Researcher: The target is a tyrosine specific protein phosphatases domain-containing protein from Piscirickettsiaceae, possibly a single domain of it: MNTQLYFIAAVGNGQLSVMPKPSTENLTTDIEFYHAKGVSKVVSLLLPQEIEKFSLQTEAQTCEQFGIDFTHFPVQDMNVPEPEKLKTLIQQLNEDLQNGAHLAIHCHGGRGRAGTLALCLMIEHGYQAEQAMQLAQAARGDKMPVNELQTEFVINYRKTA

The starting design is an 81-residue minibinder: SLSPEERAKYEIAEAKMEALQDQSIDLSVNSPLSNLRVSILFAIGAAEIQIMLEPDSPERHKALEEFKEMLREVEEREAAQ

The two are predicted to dock like this:
Amino acid sequence: MNTQLYFIAAVGNGQLSVMPKPSTENLTTDIEFYHAKGVSKVVSLLLPQEIEKFSLQTEAQTCEQFGIDFTHFPVQDMNVPEPEKLKTLIQQLNEDLQNGAHLAIHCHGGRGRAGTLALCLMIEHGYQAEQAMQLAQAARGDKMPVNELQTEFVINYRKTA
Amino acid sequence: SLSPEERAKYEIAEAKMEALQDQSIDLSVNSPLSNLRVSILFAIGAAEIQIMLEPDSPERHKALEEFKEMLREVEEREAAQ
Repeated sequence: MNTQLYFIAAVGNGQLSVMPKPSTENLTTDIEFYHAKGVSKVVSLLLPQEIEKFSLQTEAQTCEQFGIDFTHFPVQDMNVPEPEKLKTLIQQLNEDLQNGAHLAIHCHGGRGRAGTLALCLMIEHGYQAEQAMQLAQAARGDKMPVNELQTEFVINYRKTA
Repeated sequence: SLSPEERAKYEIAEAKMEALQDQSIDLSVNSPLSNLRVSILFAIGAAEIQIMLEPDSPERHKALEEFKEMLREVEEREAAQ
């Protein structure tokens, strides 16, 4: 099976997964797989030009066909989210997780930008940063996040009220 | 490329990982401490599968021991509640 979804942690009253971007050729099949695994919301961190490059313009509509909520939050590749915009996103995602959501977060590969957000959400819900990174890296089976900028962002992340 | 024996080993590991992920997703918990327990148990299982694939990795054995210590700490906190 080529569809990839990586459970990372139990968070709030829900679950948190990361994944690479869905495949263009198999978009409906990938999203059907996410639905079968209980994913209730997808967060895409792709830039608008990445969405165009990968022909993923219908991802949100396809998610809606399966009753999966969709949020688009662009983050520059190999980089970190803007802190004020991140604060607003995390407030929304906190409510989703407290309502029992299974969030699936993707960027291109599901380790860098997606890993950074996933770790911030873990810290937001009571994980210590270094433990969150150890747990998430074991769960993903690969380095997460992928560079020092992202790692420092996670280590310095402060829980919102 | 992988030999038939190596490919079979990776297929077993993938099946074990998928089953572990499904089990962890099915566990619904509602406190930070119980969430931490689920996530640590998943990390232990994942590390054991990774060690099955690379038995001589000191890094993976060290990680497994650290997760087991985290689990003991959680169990102590649960017992104190």

Where does it sit?

Modeller: Binder helix 1 meets the target's Phe7 and Lys37. Helix 2 lies across the target strand bearing Ala9 and Ala10, reaching Tyr127 and Leu135, while helix 3 rests against the target's helical Gln131, Gln134 and Ala138. All structures and binding outcomes here are computed predictions, not measurements.

Researcher: True or false: the S39R/E66K/F67Y/M70W mutant is predicted to bind less tightly than the starting design.

Modeller: True, far less tightly, so the starting design remains the parent sequence. Binder Ser39, in helix 2, hydrogen-bonds to target Tyr127 and the Ala10 backbone, while Glu66, Phe67 and Met70 in helix 3 all contact target Gln134. Larger side chains may crowd these patches, but the mutant cannot be placed reliably, and no single substitution can be blamed.

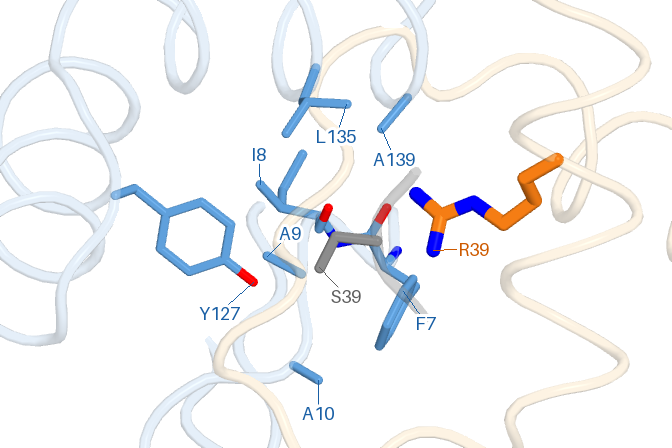
S39R, with the mutant laid onto the parent's pose, shows the old side chain in gray, the new in orange, and target residues including Ala9, Ala10 and Tyr127 in blue. Dashes in these pictures mark polar contacts in a single prediction; some don't hold up in repeat predictions, and the text doesn't count them.

Researcher: Evaluate the effect of V29A on affinity.

Modeller: Predicted affinity increases, and the mutant becomes the parent sequence. Val29, in a binder loop, only grazes target Ala10, Gly12 and Asn13, and alanine still brushes the last two. A smaller side chain may let the loop settle, but the contacts don't explain the gain.

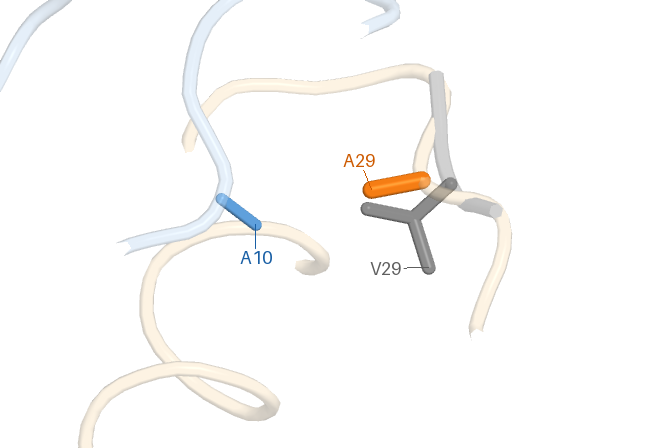
V29A beside target Ala10.

Researcher: If D26G were the only difference from the parent sequence, would binding remain the same?

Modeller: No, it is predicted to increase, and D26G is kept. Asp26, in the same binder loop, has no lasting contact, whereas the glycine backbone hydrogen-bonds to target Gln15. Binder Ser28 also gains packing against target Asn13 and hydrogen bonds to the backbones of Asn13 and Gly14. Glycine allows unusual backbone angles, which probably helps the loop follow this surface.

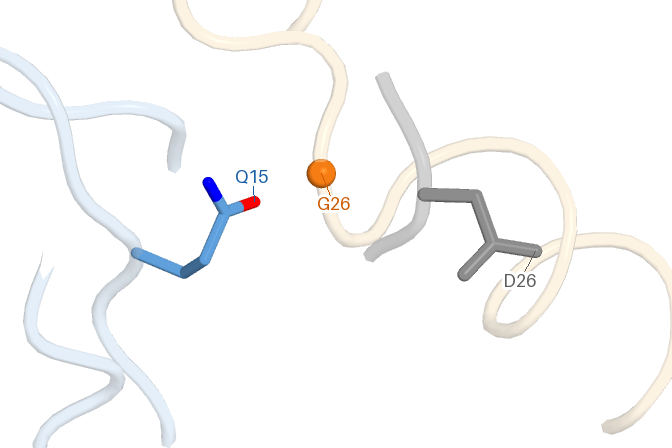
D26G beside target Gln15.

Researcher: Assess whether L41A damages binding.

Modeller: It does; modelled binding suffers, so leucine stays. Neither residue at this helix 2 position steadily touches the target. Yet binder Glu14 and Gln21 lose hydrogen bonds to target Asn2 and Phe7, and binder Asp22 loses its salt bridge to target Lys37. Leucine may support helix 1 from within the binder's fold.

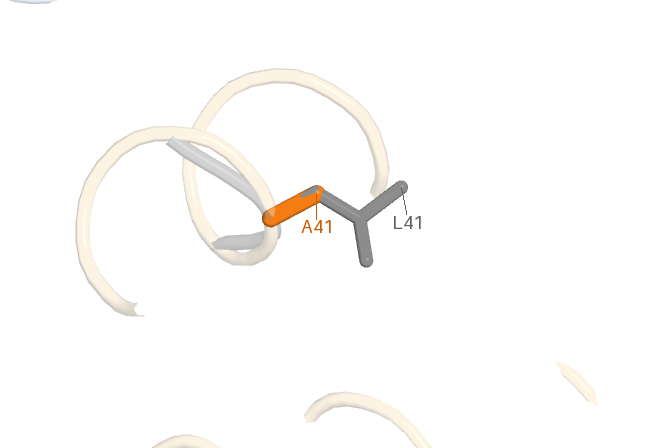
L41A, with no target residue close enough to be drawn.

Researcher: Does Q50H make this a better or a worse binder?

Modeller: Neither; predicted binding stays comparable, and the parent sequence is unchanged. Gln50, in binder helix 2, hydrogen-bonds to the backbone of target Ala138, while histidine only skims Ala138 and Gly141. Binder Glu14 also loses its bond to target Asn2. Neither bond appears to contribute much.

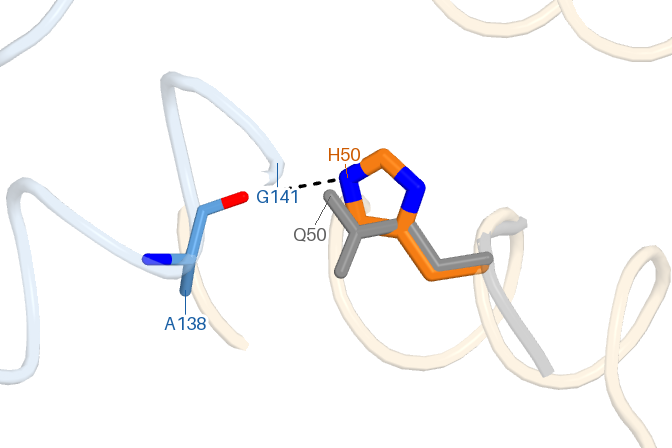
Q50H near target Ala138 and Gly141.

Researcher: True or false: the N35L mutant is expected to bind less tightly than the parent sequence.

Modeller: True, by a wide margin, so asparagine stays. Asn35, in binder helix 2, lies against target Ala10, hydrogen-bonds to the backbone of target Gly12, and uses its own backbone to bond to target Tyr127. Leucine keeps only the packing. Binder Gln21 and Ser24 gain bonds to target Gln15, but helix 1 loses polar links to target Asn2, Phe7 and Lys37. The amide probably fixes the binder's position through a bond that a hydrocarbon cannot make.

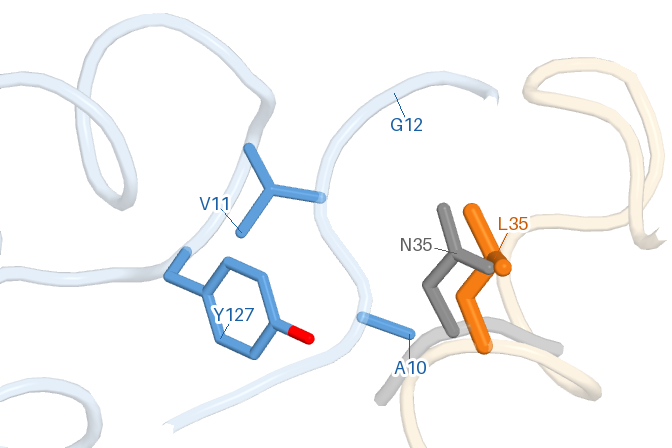
N35L with target Ala10, Val11, Gly12 and Tyr127.

Researcher: What effect does S24A/S39A/A46N/F67L have on affinity?

Modeller: Computed affinity decreases sharply, and the mutant is dropped. Binder Ala39 touches target Leu135 but lacks serine's hydroxyl, and the hydrogen bonds to target Ala10 and Tyr127 disappear. Ala24 in helix 1 scarcely reaches target Phe7, and Leu67 loses phenylalanine's close fit against the target helix. Asn46, in helix 2, packs more closely than alanine against target Ala138 and Ala139. The missing hydroxyl is a plausible cause, but this mutant doesn't isolate it.

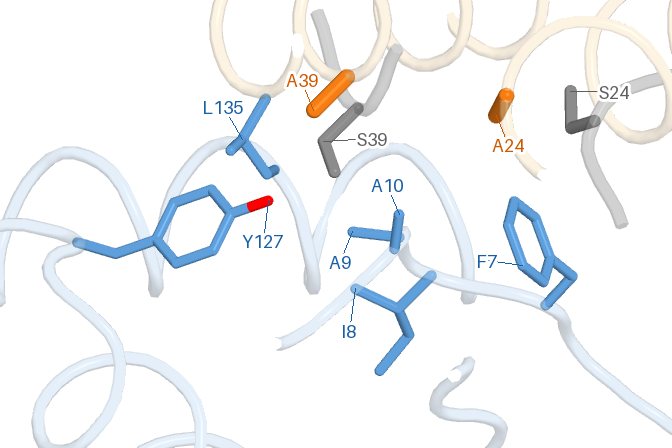
S39A and S24A with target residues including Phe7, Ala10, Tyr127 and Leu135.

Researcher: If S39T/A63L/E66D/F67L were all that differed from the parent sequence, would binding remain the same?

Modeller: No, it is predicted to increase, and all four substitutions carry forward. Binder Thr39 keeps serine's hydrogen bonds and, with its extra methyl group, adds packing against target Leu135. In helix 3, Leu63 covers target Gln134, Gln137 and Ala138, where alanine has no stable contact. Binder Asp66 preserves the bond to target Gln134, and binder Arg60 gains one to the backbone of target Gly141. Leu67 again makes only faint contact, so phenylalanine is dispensable in this setting. The new packing may explain the gain, though the credit belongs to the group.

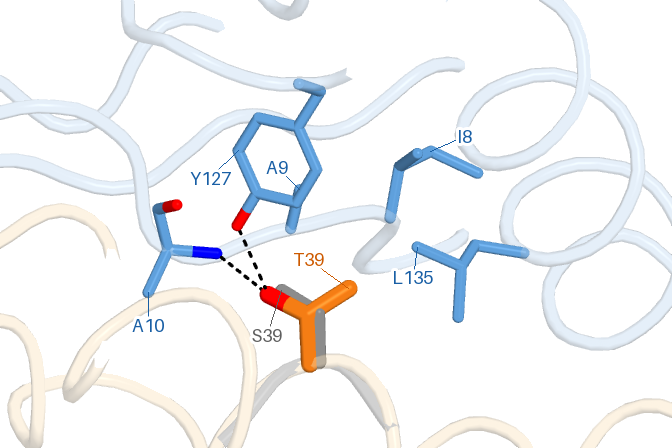
S39T with target residues including Ala9, Ala10, Tyr127 and Leu135.

Researcher: Does S28L damage binding?

Modeller: It does; predicted binding weakens, so serine stays. Ser28, in the binder loop, nestles against target Ala10, Asn13 and Gly14, hydrogen-bonding to the backbones of the last two and to Gln15. Leucine holds none of these contacts, and binder Gln21 and Ile25 lose interactions with target Phe7. This turn of the target seems to suit a small hydrogen-bonding side chain.

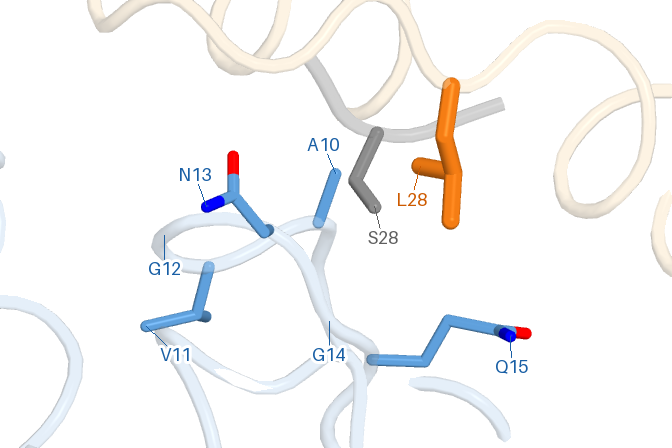
S28L beside the target stretch from Ala10 to Gln15.

Researcher: On the current parent sequence, does Q50H give a better or a worse binder?

Modeller: Neither; it stays comparable in the predictions and is not kept. Here binder Gln50 merely brushes target Gly141, while histidine packs against it and hydrogen-bonds to the backbone of target Ala138. Binder Ser28 loses its packing with target Ala10. The same substitution thus loses the Ala138 bond in one background and gains it in another, suggesting that this bond counts for little.

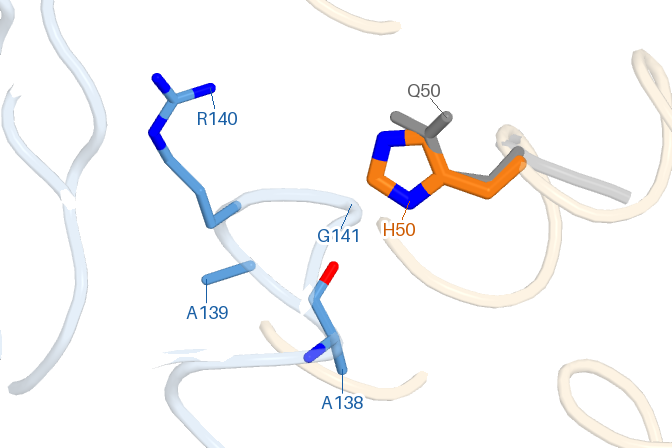
Q50H beside the target stretch from Ala138 to Gly141.

Researcher: True or false: the A46L mutant is modelled to bind less tightly than the parent sequence.

Modeller: True, so alanine stays. Ala46, in binder helix 2, lightly touches target Ala138 and Ala139, and leucine presses against Ala139. Elsewhere, binder Ile25 and Leu27 gain contacts, but binder Glu18 loses its salt bridge to target Lys37 and binder Gln21 lets go of target Phe7. The added bulk may shift the binder, costing helix 1 its fit.

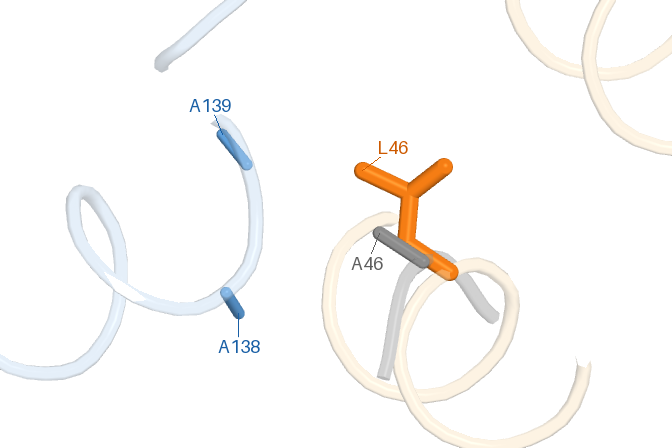
A46L facing target Ala138 and Ala139.

Researcher: Evaluate the effect of E18D/D22E/A29V/L63Q on affinity.

Modeller: Predicted affinity decreases, and the parent sequence stands. In helix 1, Asp18 keeps the salt bridge to target Lys37, but Glu22 loses aspartate's despite having the same charge. Binder Gln63 retains only target Ala138 from leucine's patch, and binder Asp66 loses its bond to target Gln134. Binder Val29 just grazes target Asn13 and reverses an earlier favorable substitution. Their separate contributions are unresolved.

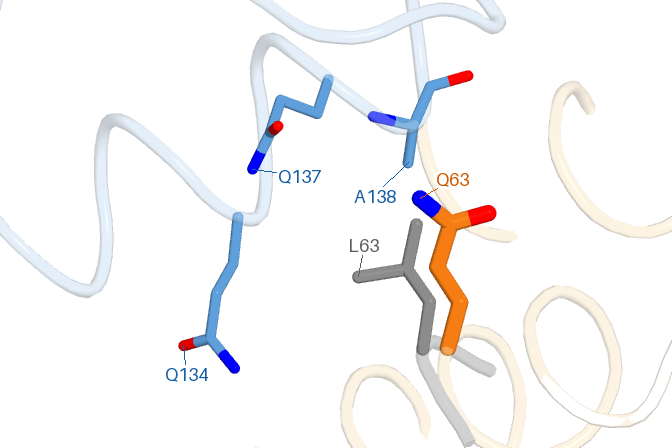
L63Q with target Gln134, Gln137 and Ala138.

Researcher: With P32V as the only difference, would binding remain the same?

Modeller: No, it is expected to decrease, so proline stays. Pro32, early in binder helix 2, hardly contacts target His125, while valine rests against target Gly126. However, binder Gln21 loses its bonds to the target backbone, and binder Asp22 loses its salt bridge. Proline's rigid ring may set the geometry between the binder's helices.

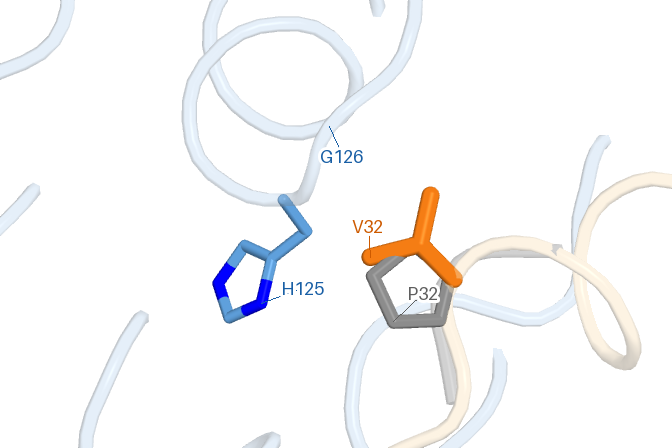
P32V near target His125 and Gly126.

Researcher: Assess whether Q21M damages binding.

Modeller: It does; computed binding suffers, and glutamine is retained. Gln21, in binder helix 1, hydrogen-bonds to the backbones of target Leu5 and Phe7 and packs against Phe7. Methionine is similar in size but has no amide, and keeps only the packing. Binder Asp22, Ser24 and Ile25 also lose contacts, suggesting that those bonds hold the surrounding segment in place.

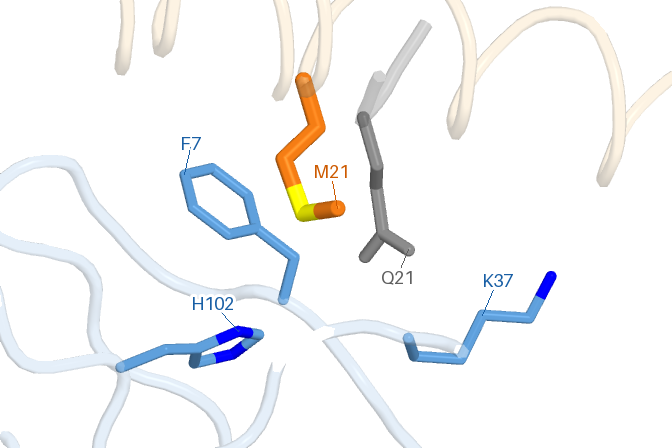
Q21M, with the old binder laid onto the new pose, near target Phe7, Lys37 and His102.

Researcher: Does E76A turn this into a better or a worse binder?

Modeller: Neither; predicted binding is comparable, and the substitution is not adopted. Neither glutamate nor alanine at this helix 3 position has a persistent target contact, which probably explains the indifference.

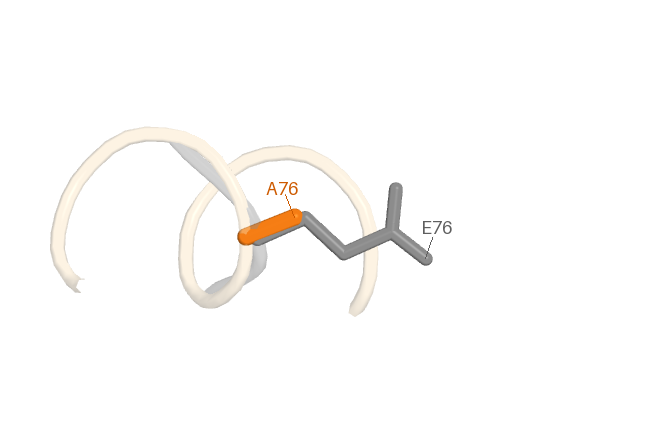
E76A, with no target residue near enough to show.

Researcher: Which design is best overall?

Modeller: The one carrying D26G/V29A/S39T/A63L/E66D/F67L, predicted to bind far better than the starting design: SLSPEERAKYEIAEAKMEALQDQSIGLSANSPLSNLRVTILFAIGAAEIQIMLEPDSPERHKLLEDLKEMLREVEEREAAQ

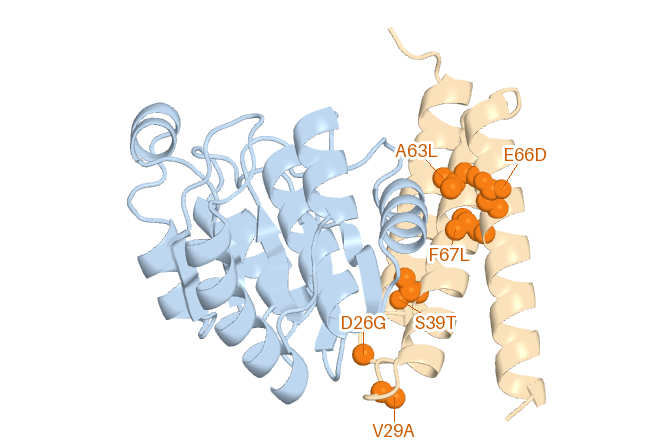
The final complex, with the target in pale blue, the binder in pale orange, and side chains that differ from the start as orange spheres.

Researcher: What does this target want from a binder?

Modeller: The predictions favor polar side chains that hydrogen-bond to the target's backbone: amides at binder positions 21 and 35, serine at 28 and, judging from combined substitutions, threonine or serine at 39. In the binder loop, they favor glycine at 26 and alanine at 29.

Around those anchors, the best design packs Ile25 and Phe42 against target Phe7, Ile40 and Ala43 against target Leu135, and Leu63 and Met70 along the target helix bearing Gln134. Its acidic Glu18 and Asp22 pair with target Lys37.

The predictions disfavor swapping the polar anchors for hydrophobic residues, adding bulk at binder position 46, or giving up Pro32 and Leu41, which seem to help indirectly. Binder positions 50 and 76 tolerate the substitutions tried. A new local contact needs weighing against what is lost elsewhere, especially along helix 1.